User: The target is phenol hydroxylase P5 protein from Mycobacteriaceae, or possibly one domain of it: MLADKHSITVEPSGIELEVHDGETIMGAALRAGYRWPSLCGGDGTCSICWVEVLSGGRRLSEAGPAERDTLELVPALVRRTRVVRLACQARVQGDVRVRKTGVKPRTSGVSEAPD

The starting design is an antibody Fv: VH: EVQLVESGGGLVQPGGSLRLSCAASGFDFEDHLMNWVRQAPGKGLEWVGEIDARGNGGTTHYAESVKGRFTISRDDSKNSLYLQMNSLKTEDTAVYYCARPGRYRLDDEDDDDFDEPWGQGTTVTVSS VL: DIVMTQTPLSLSVTPGQPASISCKSSQSLLFDGKRNALNWVLQKPGQSPQRLIYEASNRSSGVPDRFSGSGSGTDFTLKISRVEAEDVGVYYCMQFISLPTFGQGTKLEIK

Predicted structure:
């Protein structure tokens, strides 16, 4: 069934990611051969992977208490003026458009095995 | 084009209730925090309250002057913002605006900011 | 709540002359050491408010360059280098470092 595929558009880079239902934003990027800014390896304990949702916020899984607590590390004024999620925690349930700088193709042979 | 249109204002007695609506178009309403702001006759602007996007938990905050009496809600399927006003007082008499606040710009964003559109307002008069 | 104090509350200006409006906040509006959570808003007669200046010093799209904002921390200024008839209205400063509050407004009139 092809009906379960979704698309992530990453601004400003213009990267388009194919994603399966239930995959996280960061997980889809890593699988597609990109690196995503992160310090904690995607376990949701740092805010480095945070992303602004430009479109489709209701097509992401609901943020749990732990994600909401970690998002408090994002400066309050930034959080107040935009929709923010942790890319390593937000599971994609439909097409979304997000803003994150620093998402780049992997440029070395060093493997970052997906978790 | 972005548009915000308030409705539901009118004359109501003290202690009464009224529900205001704001119809939004031209942007992804569901992904934006929204404000209510009011202006009493001959007076300045007063922030009434806000409701965050549902993607951010849909959290509300209110000015102390209306807390406990006013409730902000949203219906993203109708692109609509609401203000339920209960236990109205004469000092609630005002023009009520809905507004979409701007963004705190990040260092690496373009000079283009989002507009901060305001509706044209709807008048609430609380009088015996 | 953060109190925003504007001076003067009323200005009457000959066309072509400069105008200056002061806004002081009861707490610093400097966010994270970099930027100020302070906007200037104009309400022209019979119209809804519109933003002129964001983050203390940045002009909104379509705002003429005769408008400029300056200041940091607790003291802010809006200047109009040459007042024109279309500039009449009430000018508000507004903070958004916490739950928003507005100054009292400054009414600008043409002599």
């Amino acid at each position: 069934m092809l009906a379960d595929k979704h698309s992530i558009t990453v601004e400003p880079s213009g990267i388009e990611l194919e994603v399966h239902d239930g995959e996280t934003i960061m997980g889809a990027a890593l699988r597609a051969g990109y690196r995503w800014p992160s310090l904690c390896g995607g376990d949701g304990t740092c805010s480095i992977c945070w992303v602004e949702v430009l479109s489709g916020g209701r097509r992401l899984s609901e943020a749990g208490p732990a994600e909401r607590d970690t998002l408090e590390l994002v400066p309050a004024l930034v959080r107040r003026t935009r929709v923010v999620r942790l890319a390593c925690q937000a599971r994609v349930q439909g097409d979304v458009r997000v803003r994150k700088t620093g998402v780049k193709p992997r440029t070395s042979g060093v493997s970052e095995a997906p978790d | 084009e972005v548009q915000l249109v308030e409705s539901g204002g009118g004359l109501v007695q003290p202690g009464g209730s009224l529900r205001l609506s704001c119809a939004a178009s031209g942007f992804d309403f569901e992904d934006h925090l929204m404000n209510w702001v009011r202006q009493a006759p001959g007076k300045g602007l007063e922030w009434v309250g806000e409701i965050d996007a549902r993607g951010n938990g849909g959290t509300t905050h209110y000015a102390e002057s209306v807390k406990g009496r006013f409730t902000i809600s949203r219906d993203d399927s109708k692109n609509s913002l609401y203000l339920q006003m209960n236990s109205l007082k004469t000092e609630d008499t005002a023009v009520y605006y809905c507004a979409r606040p701007g963004r705190y710009r990040l260092d690496d964003e373009d000079d283009d900011d989002f507009d901060e559109p305001w509706g044209q307002g709807t008048t609430v008069t609380v009088s015996s | 709540d953060i109190v925003m104090t504007q001076t003067p509350l009323s200005l009457s200006v000959t066309p072509g002359q400069p105008a200056s409006i002061s806004c002081k906040s009861s707490q610093s509006l400097l966010f994270d050491g970099k930027r100020n959570a302070l906007n200037w808003v104009l309400q022209k007669p019979g119209q809804s408010p519109q933003r002129l200046i964001y983050e203390a010093s940045n002009r909104s799209s379509g705002v003429p360059d005769r408008f400029s904002g300056s200041g940091s921390g607790t003291d802010f200024t809006l200047k109009i280098s040459r007042v024109e008839a279309e500039d009449v209205g009430v000018y508000y400063c507004m903070q958004f470092i916490s739950l928003p509050t507005f100054g009292q407004g400054t009414k600008l009139e043409i002599k």

How does it sit on the target?

Expert: Numbering each chain sequentially, heavy-chain Tyr104 and Leu106 and light-chain Phe31 and Phe96 cover a hydrophobic patch around target Leu77 and Val78. Heavy-chain Glu50 forms a salt bridge with target Arg80, and heavy-chain Glu109 with target Arg82 and Arg99. All structures and outcomes here are computed predictions, with nothing measured. Each round is compared with the best design so far, called the reference.

User: What does heavy-chain N56Y do?

Expert: Asn56, in CDR-H2, hydrogen-bonds to the target's Arg82 backbone and rests against its Val83. With tyrosine, predicted binding is far weaker. No reliable pose emerges, but the ring may be too large for a site that suits a short amide.

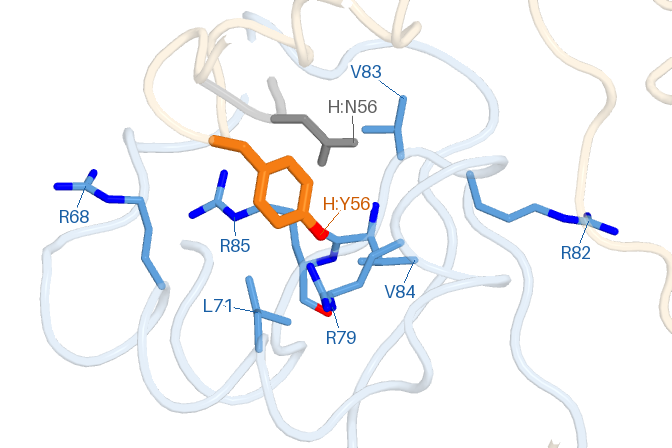
Heavy-chain N56Y is shown near target Arg82 and Val83, with the old side chain gray, the new one orange and target residues blue. Here and below, any dashes link polar atoms that lie close in one sampled model; only those that persist from model to model count as bonds in the text.

User: What about heavy-chain E30R/D108T?

Expert: Glu30 grazes the target loop from Gly56 to Arg59, and Asp108 grazes target Arg99 and Thr101. The pair is predicted to bind far worse, and its placement is uncertain. Both swaps remove negative charge near arginines, a plausible cost, though their effects cannot be separated.

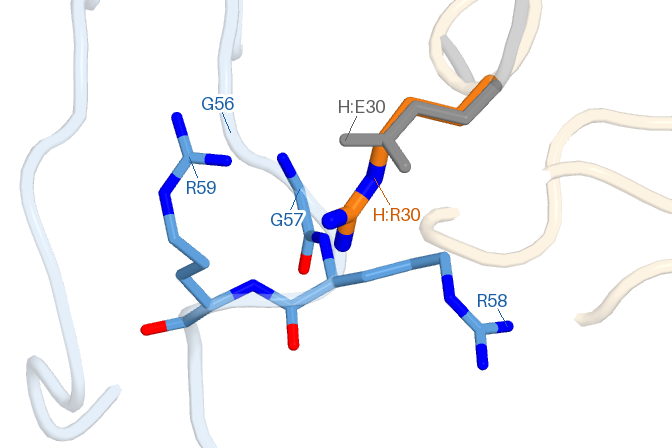
Heavy-chain E30R is overlaid on the reference pose beside target Arg58 and Arg59.

User: And heavy-chain L106Y with light-chain A37L?

Expert: Leu106, in CDR-H3, nestles against target Trp50, Val78 and Arg82, while Ala37 brushes target Leu77. Predicted binding is weaker. Two larger side chains might crowd the patch, but there is no dependable pose to confirm that.

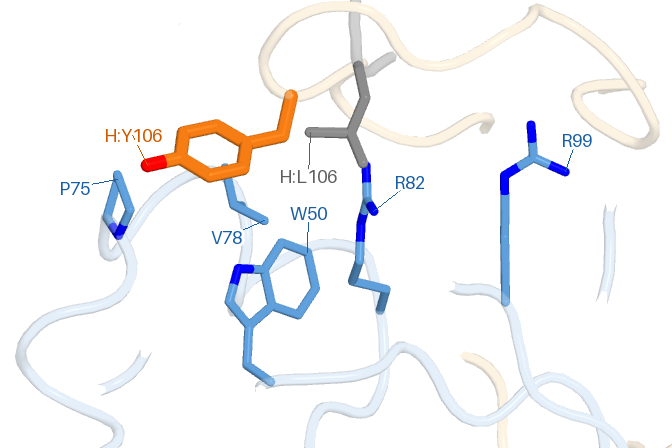
Heavy-chain L106Y appears among target Trp50, Val78 and Arg82.

User: How does heavy-chain R54E with light-chain P100W fare?

Expert: Arg54 lies near the like-charged target Arg58, and Pro100 just reaches target Arg80. Predicted binding is about the same, so the reference stays. Neither new residue keeps a steady target contact, suggesting peripheral positions, although heavy-chain Asn56 gains a hydrogen bond to the target's Arg79 backbone.

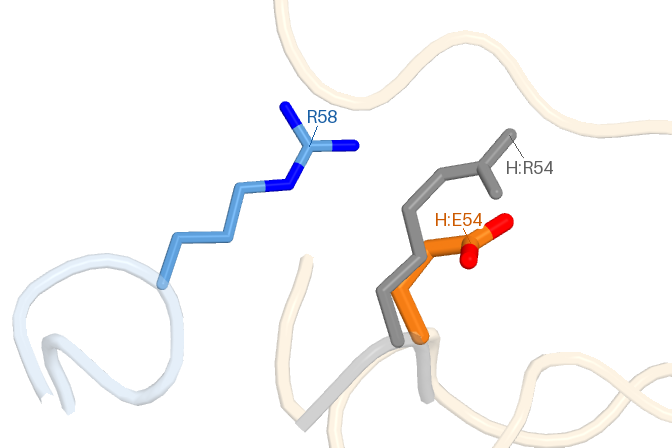
Heavy-chain R54E is drawn with target Arg58.

User: What happens with light-chain F31W/L99N?

Expert: Phe31 lies against target Pro75 and Leu77, and Leu99 skims target Arg80. This variant is predicted to bind about equally well and is not kept. Trp31 covers target Leu77 and Val78, Asn99 holds no contact, and heavy-chain Asn56 again bonds to target Arg79. One hydrophobic contact seems to replace another.

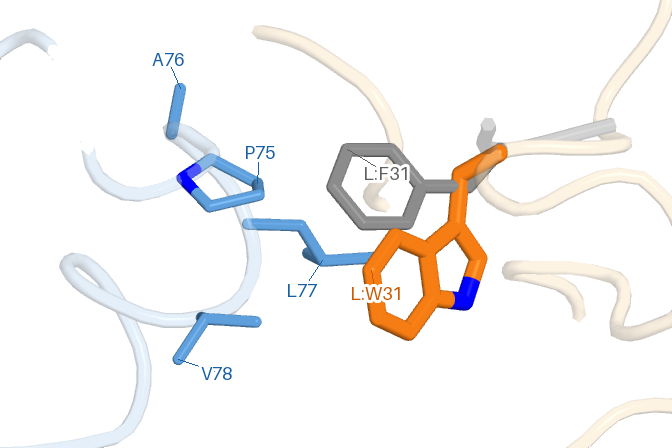
Light-chain F31W is shown along target Pro75 to Val78.

User: And heavy-chain N56D with light-chain P100E?

Expert: Asn56 bonds to the target's Arg82 backbone, and Pro100 sits at the fringe of target Arg80. The design is predicted to bind worse, with no trustworthy pose. Aspartate cannot donate a hydrogen bond as asparagine can, which may matter, but the light-chain swap could also contribute.

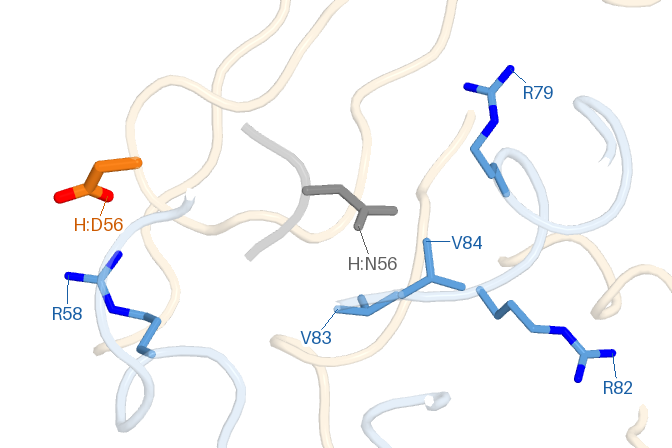
Heavy-chain N56D is overlaid on the reference pose near target Arg79, Arg82 and Val83.

User: What about heavy-chain Y104V with light-chain I97T?

Expert: Tyr104 leans on target Leu77 and Thr81, and its backbone bonds to target Thr81 and Arg82. Ile97 has no lasting contact. Predicted binding is stronger, and this becomes the reference.

Val104 keeps the backbone bonds and meets target Leu77 and Val78, while Thr97 grazes that leucine. Heavy-chain Leu106 and Asp108 gain packing against target Arg99 and Thr101, respectively. The compact valine may seat the loop better on the target helix, though neither swap is tested alone.

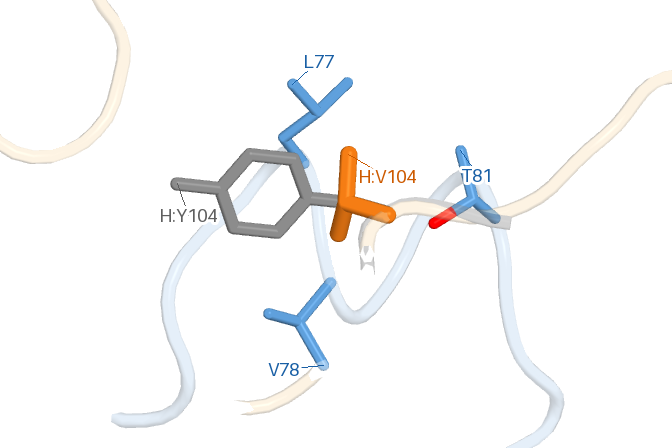
Heavy-chain Y104V appears beside target Leu77, Val78 and Thr81.

User: How about heavy-chain R105H with light-chain F96Y?

Expert: Arg105 lightly touches target Arg82, and Phe96 rests on target Leu77. Together the swaps make predicted binding weaker. Both new residues keep those contacts, so the contacts do not explain the loss.

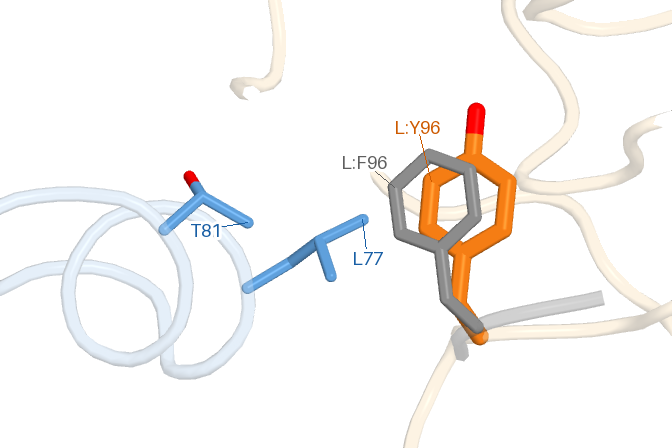
Light-chain F96Y is drawn with target Leu77 and Thr81.

User: What does heavy-chain D31E do?

Expert: Asp31, in CDR-H1, touches target Ser55 and bonds to the backbone of target Gly56 and Gly57. The variant is predicted to bind far better and becomes the reference.

Glu31 keeps those contacts and adds target Leu54. Heavy-chain Asp113 gains a salt bridge to target Arg99, while heavy-chain Leu106 stops packing there. The extra methylene probably lets the acid reach the glycine backbone comfortably while lying along the neighbouring strand.

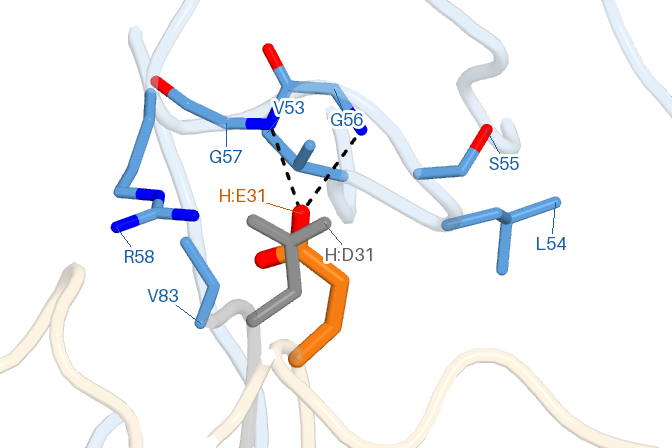
Heavy-chain D31E is shown along target Leu54, Ser55, Gly56 and Gly57.

User: And heavy-chain E109R?

Expert: Glu109 pairs with target Arg82 and Arg99, though it is also near target Glu52. Reversing its charge gives weaker predicted binding. Arg109 makes no stable contact, and heavy-chain Asp110 and Asp112 take over pairing with target Arg99 as heavy-chain Asp113 lets go. That apparently fails to replace an acid bridging both arginines.

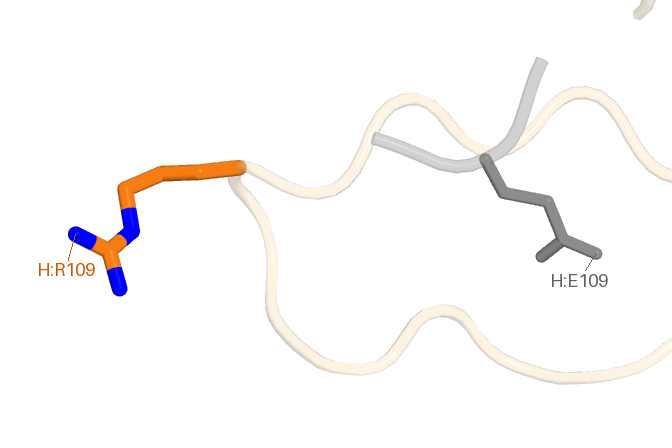
Heavy-chain E109R is shown with the old binder overlaid on the new pose and no target residue near enough to draw.

User: What comes of heavy-chain E31D/E50L?

Expert: Glu31 lies along target Leu54 to Gly57, and Glu50 pairs with target Arg80. Predicted binding is far weaker. Asp31 loses target Leu54, and Leu50 hardly reaches target Arg80, which pairs with heavy-chain Asp52 instead. Undoing D31E could explain much of this, so the cost of losing Glu50 is unclear.

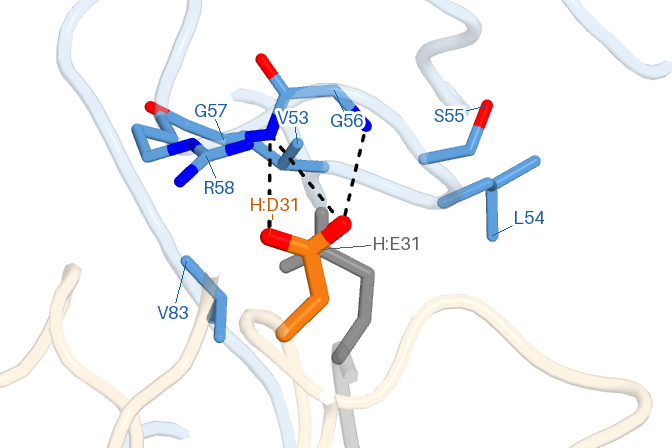
Heavy-chain E31D appears beside target Leu54 to Gly57.

User: And heavy-chain E50W with light-chain F96P?

Expert: Glu50 holds the salt bridge to target Arg80, and Phe96 contacts target Leu77. This combination is predicted to bind far worse. Trp50 lies against the arginine, and Pro96 bonds to it through the backbone while still touching the leucine. Among other shifts, heavy-chain Asp28 loses target Ser55 and Arg97. Lost charge pairing is a plausible cause, though proline may also reshape CDR-L3.

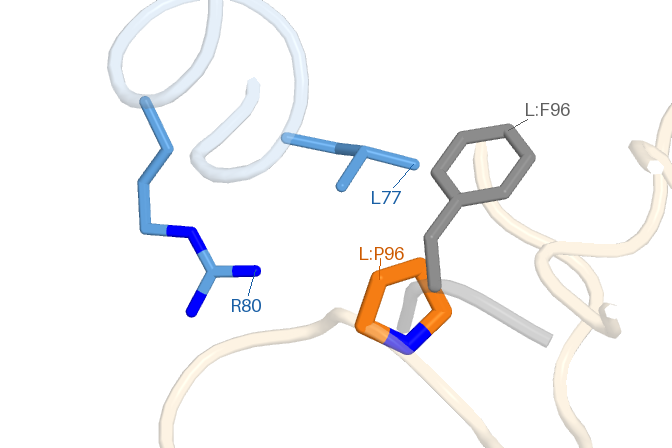
Light-chain F96P is drawn with target Leu77 and Arg80.

User: What about light-chain A37I?

Expert: Ala37 only brushes target Leu77. Predicted binding is essentially unchanged, and the reference stands. Ile37 remains marginal. Light-chain Phe31 gains target Pro75 and Val78 while light-chain Phe96 loses target Leu77, changes that may cancel.

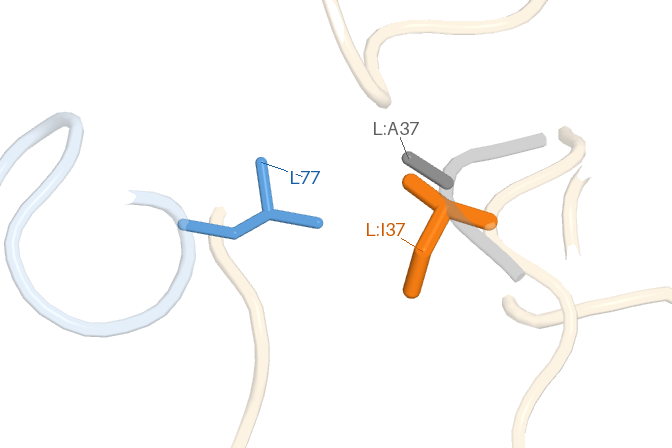
Light-chain A37I is shown near target Leu77.

User: How does heavy-chain D52K/L106I fare?

Expert: Asp52 grazes target Arg80, and Leu106 sits against target Trp50, Val78 and Arg82. Predicted binding is stronger, so both swaps are kept.

Lys52 puts a like charge near target Arg80, and Ile106 loses target Trp50, so their own contacts do not explain the gain. Heavy-chain Arg103 adds a bond to the target's Thr81 backbone, heavy-chain Asp107 replaces Asp108 against target Thr101, and light-chain Phe96 leaves target Leu77. CDR-H3 may settle more favorably, but neither swap can be credited alone.

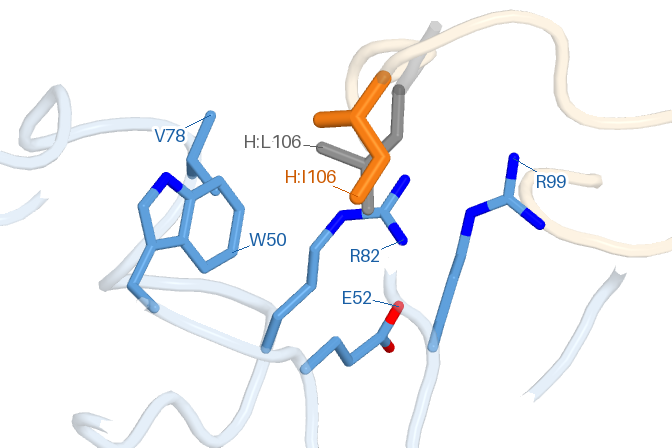
Heavy-chain L106I appears among target Trp50, Val78 and Arg82.

User: Which design is best overall?

Expert: It carries heavy-chain D31E/D52K/Y104V/L106I and light-chain I97T, has a confidently modelled interface, and is predicted to bind far better than the start: VH: EVQLVESGGGLVQPGGSLRLSCAASGFDFEEHLMNWVRQAPGKGLEWVGEIKARGNGGTTHYAESVKGRFTISRDDSKNSLYLQMNSLKTEDTAVYYCARPGRVRIDDEDDDDFDEPWGQGTTVTVSS VL: DIVMTQTPLSLSVTPGQPASISCKSSQSLLFDGKRNALNWVLQKPGQSPQRLIYEASNRSSGVPDRFSGSGSGTDFTLKISRVEAEDVGVYYCMQFTSLPTFGQGTKLEIK

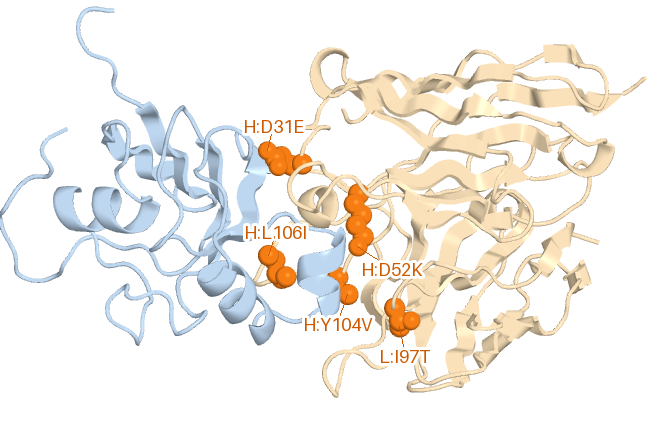
The final complex shows the target in pale blue, the binder in pale orange and side chains changed from the start as orange spheres.

User: What does this target want from a binder?

Expert: The predictions most clearly favor glutamate at heavy-chain 31, along target Leu54 to Gly57, and an acid at heavy-chain 109, between target Arg82 and Arg99. They also favor asparagine at heavy-chain 56 for bonding to the target backbone.

Paired swaps give less direct support to glutamate at heavy-chain 50, facing target Arg80, and to compact branched side chains at heavy-chain 104 and 106, over target Leu77 and Val78. Light-chain 31 appears to accept either phenylalanine or tryptophan.

The predictions argue against shortening heavy-chain Glu31, reversing heavy-chain Glu109's charge, or placing a bulky ring at heavy-chain 56 and, less certainly, at 50 or 106. Charge is best judged site by site, since the best design tolerates heavy-chain Lys52 beside target Arg80.